# Tuning a minibinder against POP5

The target is ribonuclease P/MRP protein subunit POP5 from Chalcidoidea.

Target sequence: MVRYKNRYITIQVSSKKEKFANKPLNLKPQAVHEAIQKKVLEMYGDYGIAAIKAGFSAKYCNAHTRIALIKIRHGPHMFLLKALPKINDVGGNHVNVKIMYIGATMKHCFIFIKNYQREKLQSMWKEMKNDNERKELEKALMTMDPAMKDLL

Starting binder: MIEELIRGYSPSDQRFLRRFFERARAFFEAFGAPELFEEYLERLRRLRERNGGRAPSWKAVFEILLKIREAAMMEAFEAMEAADEEEDNQ

A model of the two together, with the target as the first chain:
Amino acid sequence: MVRYKNRYITIQVSSKKEKFANKPLNLKPQAVHEAIQKKVLEMYGDYGIAAIKAGFSAKYCNAHTRIALIKIRHGPHMFLLKALPKINDVGGNHVNVKIMYIGATMKHCFIFIKNYQREKLQSMWKEMKNDNERKELEKALMTMDPAMKDLL
Amino acid sequence: MIEELIRGYSPSDQRFLRRFFERARAFFEAFGAPELFEEYLERLRRLRERNGGRAPSWKAVFEILLKIREAAMMEAFEAMEAADEEEDNQ
Repeated sequence: MVRYKNRYITIQVSSKKEKFANKPLNLKPQAVHEAIQKKVLEMYGDYGIAAIKAGFSAKYCNAHTRIALIKIRHGPHMFLLKALPKINDVGGNHVNVKIMYIGATMKHCFIFIKNYQREKLQSMWKEMKNDNERKELEKALMTMDPAMKDLL
Repeated sequence: MIEELIRGYSPSDQRFLRRFFERARAFFEAFGAPELFEEYLERLRRLRERNGGRAPSWKAVFEILLKIREAAMMEAFEAMEAADEEEDNQ
């Protein structure tokens, strides 16, 4: 039995409009998938599309953190490493795309996402002096993660 | 148990905590794991007992919820990975 080698690329998508760069973005897997295919087609033509076709999917998208997880085969992932930073439109939004982490497993990517989210929360509970700060922390803690819905 | 858990906080903090616990209950119900909310309350109750009945810090209130949330997220990612591996292997 042949086991596929995969890579899981963790990205963050941010609005190019600086005042909205840290705001939630309605980030859907289909939009991320299509934006990647469009950029790969633009840069590499049908050759690139054929190379990434097997095993390429968006596995996780969080609108609040703007983090997405992309599965791709090892080897073809090299097309994405070059294409992802050049994406400037996702779902009709003008964006910057940053590669945050490349892992061999979803577990390693989750550990990265967990640690990233804890770092973002650290200052919030250090300086929790008013109702607005409490509400923002509550919101961050109560945001339903798309991956958790699969347990339903 | 909620009234027991909000004792020792100011009246304004008690109003916030009642709403907060209601939202946490709704969160775990929507997640499909209402038992995790009961575990959260039990951890807070045990923490209060260990501290001589004193109200937990705000950091502890939030940290315990975060830890339970993170454990649930890890299980979800492990399930996704297992399903992904089955799909690849046929």

Every structure and binding outcome here comes from computation, not from measurement.

## The central helical face

The first mutant changes binder Glu70 to Tyr. The glutamate rests against target Lys114 and forms a salt bridge with target Arg118. In this binder, the mutation is predicted to reduce binding sharply. Tyrosine still reaches Lys114 but cannot replace the charge pair, which probably explains the drop. The starting design remains the current lead.

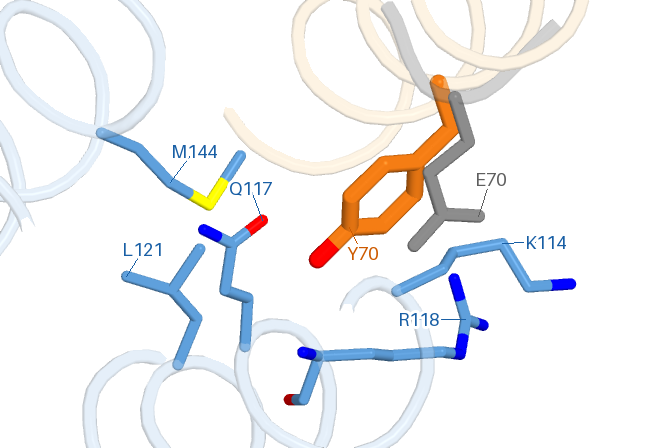
Glu70 to Tyr, with the old side chain gray, the new one orange, and target residues including Lys114 and Arg118 blue. Here and below, any dashes link polar atoms that lie close in one sampled model; the text follows the consensus of the predictions, so the two can differ.

Next is Met73 to Asn, where the methionine touches target Phe110, Asp145 and Met148. Versus the current lead, this mutant is predicted to bind worse. Asparagine hydrogen-bonds to Asp145 and keeps Met148 but loses Phe110, suggesting that a polar contact is a poor trade for hydrophobic packing here.

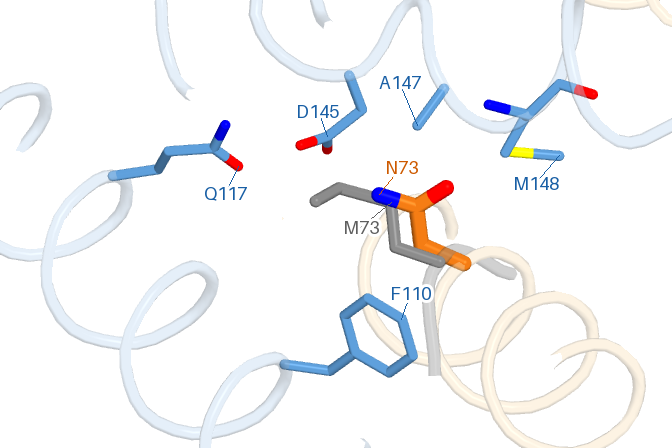
Met73 to Asn beside target Phe110, Asp145 and Met148.

Now combine Phe20 to Glu, Phe31 to His, Arg69 to Lys and Glu81 to Pro. Phe20 lies against target Glu138 and Met142, and Phe31 against target Met148 and Leu151. Arg69 and Glu81 hydrogen-bond to the target backbone at Leu141 and Lys107, respectively. The modelled binder underperforms the current lead by a wide margin. It has no reliable placement, so there are no new contacts to read. Proline in a helix and a charge replacing a packed ring are both suspects.

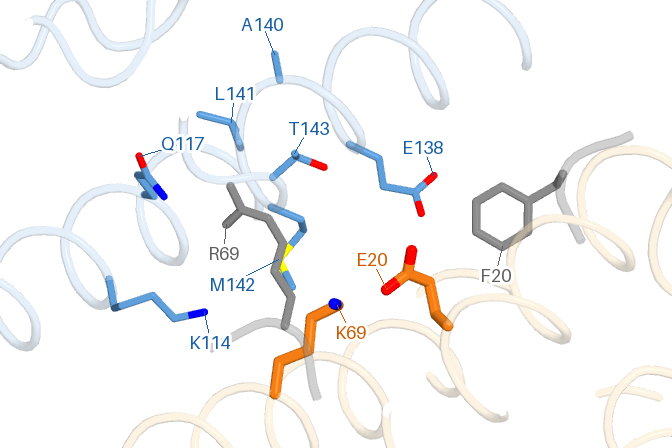
Arg69 to Lys and Phe20 to Glu, with target Glu138, Leu141 and Met142.

## Around target Trp125 and the methionine patch

Binder Lys59, which leans on target Trp125, changes to Glu. This boosts predicted binding, and the mutant becomes the current lead. The glutamate only grazes Trp125, while binder Asp84 gains packing against the target's own Lys59. The contacts don't clearly explain the gain, though extra negative charge may suit this basic target.

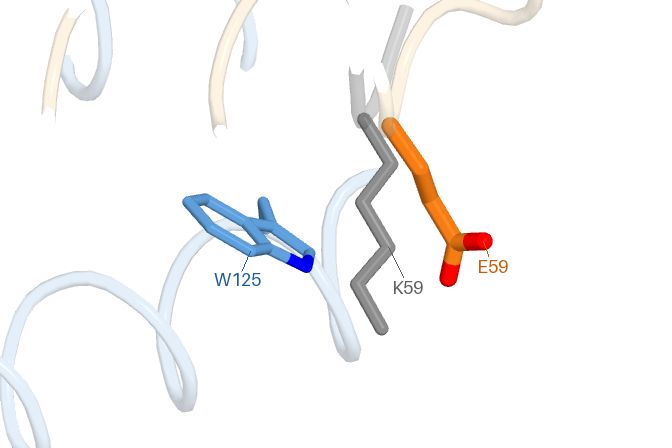
Binder Lys59 to Glu next to target Trp125.

Phe20 to Leu replaces the ring that covers target Glu138 and Met142. The mutant is expected to bind worse than the current lead. That packing gives way to a backbone hydrogen bond with Glu138, so leucine may be too small, or the wrong shape, to cover this surface.

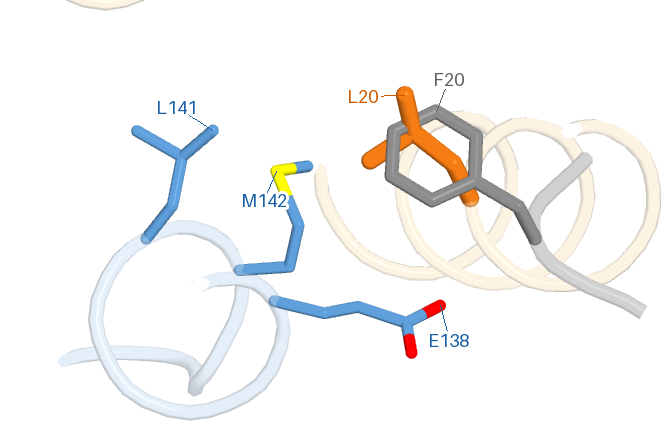
Phe20 to Leu with target Glu138, Leu141 and Met142.

Phe31 to Arg alters a binder residue that now sits on target Met144 and Met148. In the prediction, it underperforms the current lead. Arginine finds no lasting partner, and binder Phe27 loses target Met144. A positive charge seems ill suited to the edge of this greasy patch.

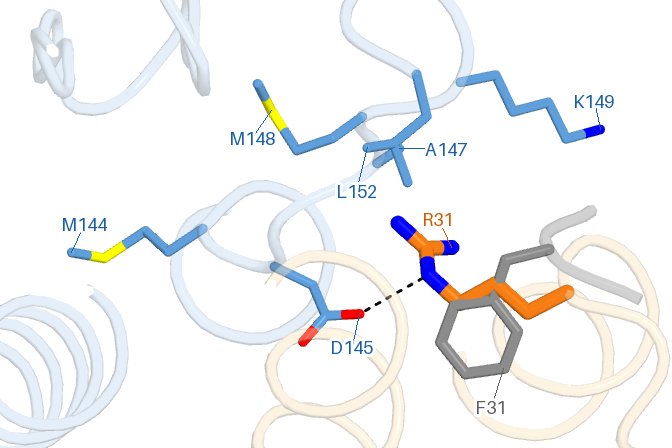
Phe31 to Arg near target Met144, Asp145 and Met148.

Another mutant joins Phe31 to Arg with Met80 to Glu and Asp88 to Glu. Met80 touches target Lys59, Met106, Phe110 and Ala147, while Asp88 meets target Tyr4, Asn6, Lys71 and Arg73. Together, the mutations greatly reduce computed binding. Arg31 now pairs with target Asp145 and Asp150, and Glu80 with target Lys59, but Glu80 loses Phe110 and Ala147. Glu88 keeps its salt bridges and drops the hydrogen bond to Asn6. The added charge pairs apparently cannot repay these losses.

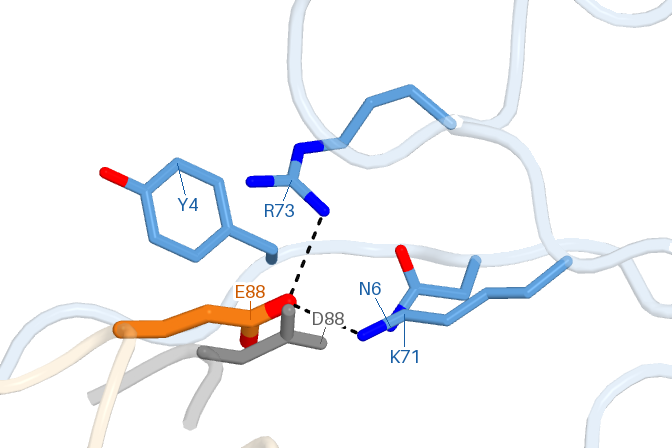
Asp88 to Glu among target Tyr4, Asn6, Lys71 and Arg73.

Take Phe31 to Ala, Glu59 to Val, Glu63 to Asp and Leu66 to Phe together. Phe31 rests on the two target methionines, Glu59 brushes target Trp125, and Glu63 and Leu66 each contact target Arg118 and Trp125. Versus the current lead, the mutant is predicted to bind about equally well, and it is not kept. Ala31 retains only target Met144, Val59 has no stable contact, and the shorter Asp63 loses the Arg118 salt bridge. Phe66 adds target Leu121 and Leu141, so gains and losses may cancel.

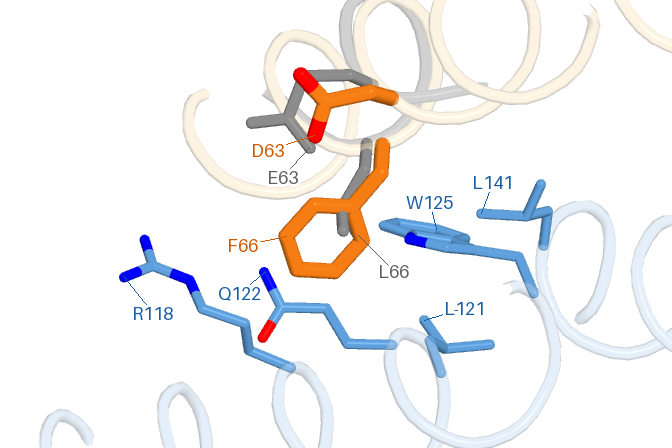
Leu66 to Phe and Glu63 to Asp, with target Arg118, Leu121, Trp125 and Leu141.

## Along the binder's long helix

The next set is Phe31 to Leu, Leu36 to Lys, Arg69 to Thr and Ala76 to Phe. Phe31 has its methionine contacts, and Leu36 has no regular target partner. Arg69 hydrogen-bonds to the backbone of target Ala140, Leu141 and Thr143, and Ala76 touches target Ala147 and Leu151. The modelled binder outperforms the current lead and replaces it.

The binder shifts, with Phe76 against target Pro146 and Thr69 just skimming target Leu141 and Asp145. Neither Leu31 nor Lys36 holds a contact. Releasing the arginine's hydrogen bonds while adding a ring may allow a better fit, but no single mutation can take the credit.

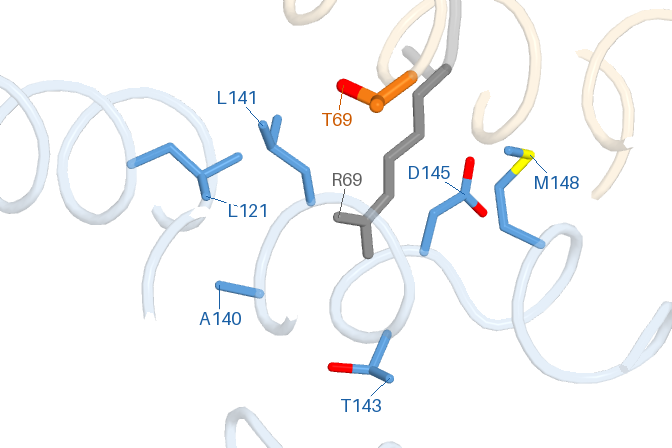
Arg69 to Thr near target Ala140, Leu141, Thr143 and Asp145.

On that background come Ile64 to Leu, Met73 to Leu and Met74 to Glu. Ile64 has no consistent target contact, both methionines touch target Lys114, and Met73 also makes a backbone hydrogen bond with target Asp145. The combination boosts predicted binding and becomes the current lead.

The binder moves again. Leu73 nestles against target Tyr60, Phe110, Ile113 and Lys114, Glu74 lies on Phe110, and Leu64 remains unengaged. Binder Glu63 also regains its salt bridge to target Arg118. Leucine's fit in this largely hydrophobic site is a plausible contributor, although it is not tested alone.

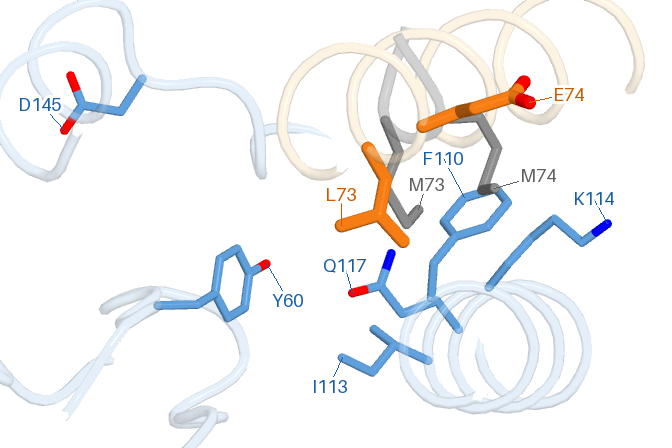
Met73 to Leu and Met74 to Glu, with target Tyr60, Phe110, Ile113 and Lys114.

Ala72 to Pro changes a small binder residue tucked against target Met144. This mutant is expected to bind far worse than the current lead. The Met144 contact disappears, the binder repositions, and its Asp13 loses a salt bridge to target Arg134. Proline lacks the backbone NH that a helix needs for hydrogen bonding, so it probably distorts the main binding helix.

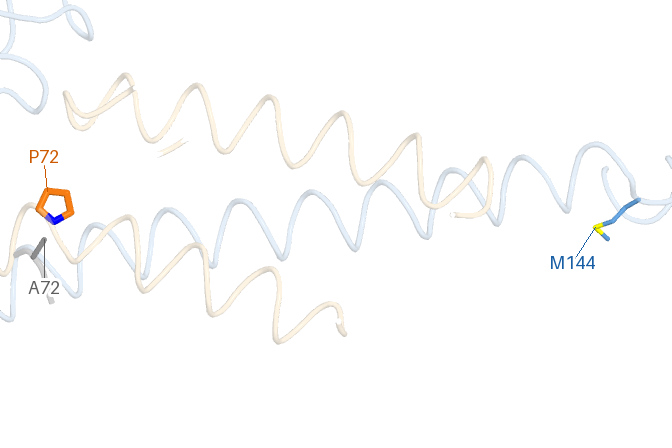
Ala72 to Pro beside target Met144.

## Across both contact helices

Here the mutations are Arg23 to Ile, Leu31 to Met and Leu65 to Tyr. Arg23 lies along target Met142 and Met144, Leu31 grazes target Leu152, and Leu65 touches target Leu141. The computed result falls far short of the current lead. In a shifted complex, Ile23 keeps only Met142, Met31 and Tyr65 have no lasting contacts, and binder Phe16 and Phe20 both lose Met142. Shorter reach at 23 or extra bulk at 65 could be responsible.

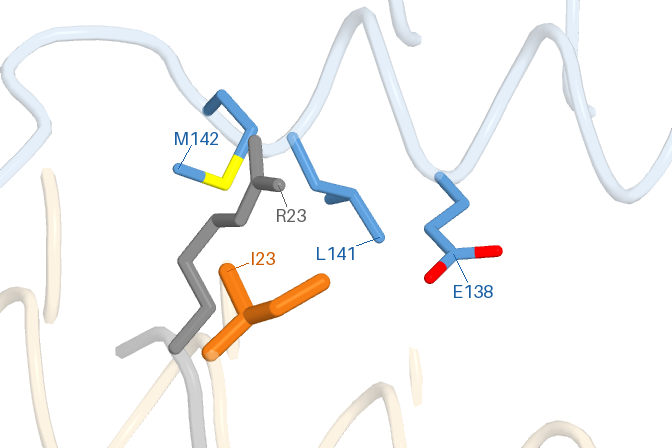
Arg23 to Ile near target Glu138, Leu141 and Met142, with the old binder overlaid on the new pose.

Consider Asp13 to Ile, Ala72 to Ile, Glu74 to Arg and Met80 to Ser. Asp13 pairs with target Arg134 but sits near the like charge of target Glu138. Ala72 touches target Met144, Glu74 target Phe110, and Met80 target Lys59, Tyr60, Met106 and Leu152. In this binder, the set reduces predicted binding. Ile13 disengages, Ile72 moves to target Asp145, Arg74 keeps Phe110, and Ser80 offers only a hydrogen bond to target Lys59. The missing salt bridge and methionine packing are likely costs.

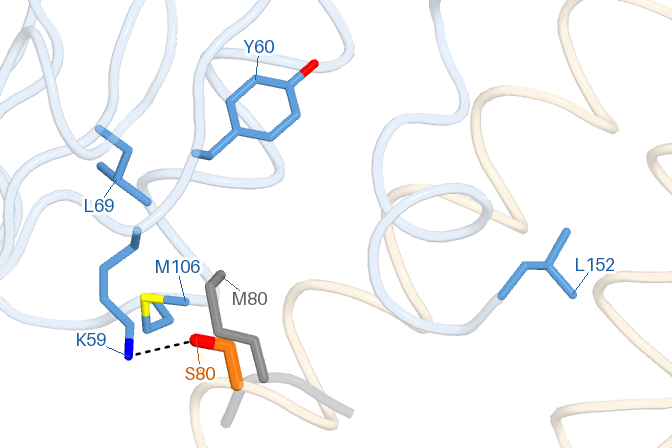
Met80 to Ser with target Lys59, Tyr60, Met106 and Leu152.

A further mutant carries Phe62 to Ala, Glu63 to Ile, Glu70 to Lys and Leu73 to Thr. Phe62 contacts target Leu121, Gln122, Trp125, Leu137 and Leu141, both glutamates pair with target Arg118, and Leu73 occupies the site by target Phe110. It is predicted to bind much worse than the current lead. The binder shifts, Ala62 keeps only Trp125, Ile63 and Lys70 find no stable partners, and Thr73 merely brushes target Gln117 and Met144. Shrinking two hydrophobic anchors while removing the acids facing Arg118 probably compounds the damage.

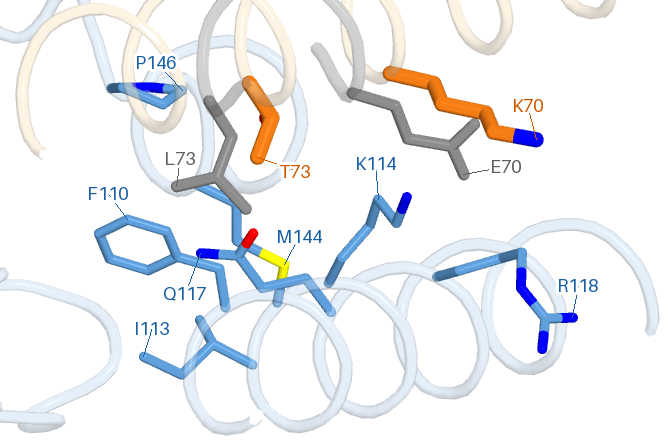
Leu73 to Thr and Glu70 to Lys, with target Phe110, Lys114, Gln117 and Arg118.

Then there is Leu65 to Phe with Leu66 to Ile, Leu73 to Gly and Phe76 to His. Leu65 touches target Leu141, and Leu66 target Arg118, Leu121 and Gln122. Leu73 holds its hydrophobic site, while Phe76 meets target Tyr60, Met148, Leu151 and Leu152. The modelled binder badly underperforms the current lead. As it resettles, Phe65 adds target Met142 and Ile66 finds several hydrophobic partners, but Gly73 and His76 hardly reach the target. Lost packing there, perhaps with glycine loosening the helix, seems to outweigh the gains.

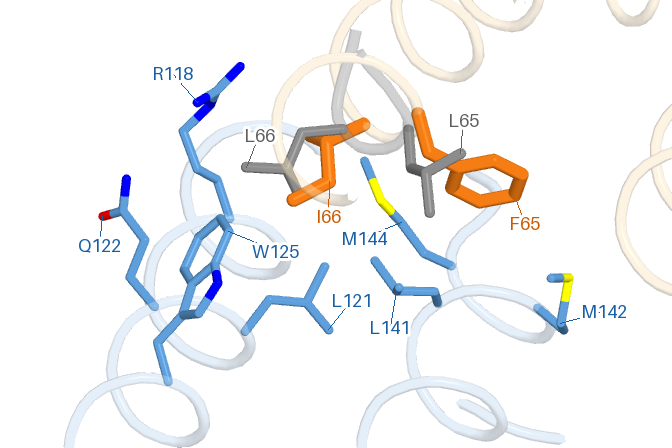
Leu66 to Ile and Leu65 to Phe, with target Leu121, Trp125, Leu141 and Met142.

## The interface as a whole

The best design is the lead that adds Ile64 to Leu, Met73 to Leu and Met74 to Glu. It also carries Lys59 to Glu, Phe31 to Leu, Leu36 to Lys, Arg69 to Thr and Ala76 to Phe. It is predicted to bind far better than the start, with a confidently modelled interface.

Final binder: MIEELIRGYSPSDQRFLRRFFERARAFFEALGAPEKFEEYLERLRRLRERNGGRAPSWEAVFELLLKITEAALEEFFEAMEAADEEEDNQ

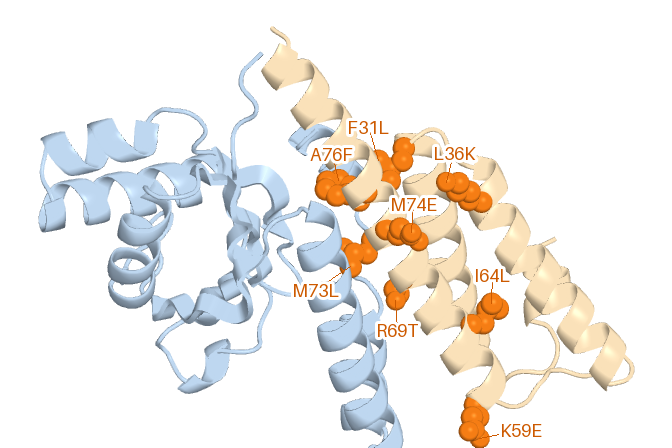
The final complex, with the target pale blue, the binder pale orange and side chains that differ from the start as orange spheres.

The predictions favor a long hydrophobic face bordered by acids. On the binder, that means Phe20 against the target's Leu141 to Met144 stretch, flanked by Phe16 and Phe27, and a large nonpolar residue at 62 beside target Trp125. Binder Leu73, Phe76, Phe77 and Met80 cover the surface around target Tyr60, Met106 and Phe110. Single mutations support a ring at 20 and a hydrophobic side chain at 73, while the rest is inferred from contacts or combined mutations.

Among the binder's salt bridges, Glu70 to target Arg118 has the clearest support. Glu63 shares that arginine, Asp13 pairs with target Arg134, and Asp84, Glu87 and Asp88 face the basic patch of target Lys59 and Lys71. Glutamate is also preferred over lysine at binder position 59.

The predictions argue against proline within the long helix, arginine at 31, and small or polar replacements for the hydrophobic anchors, even when these bring a new hydrogen bond or salt bridge.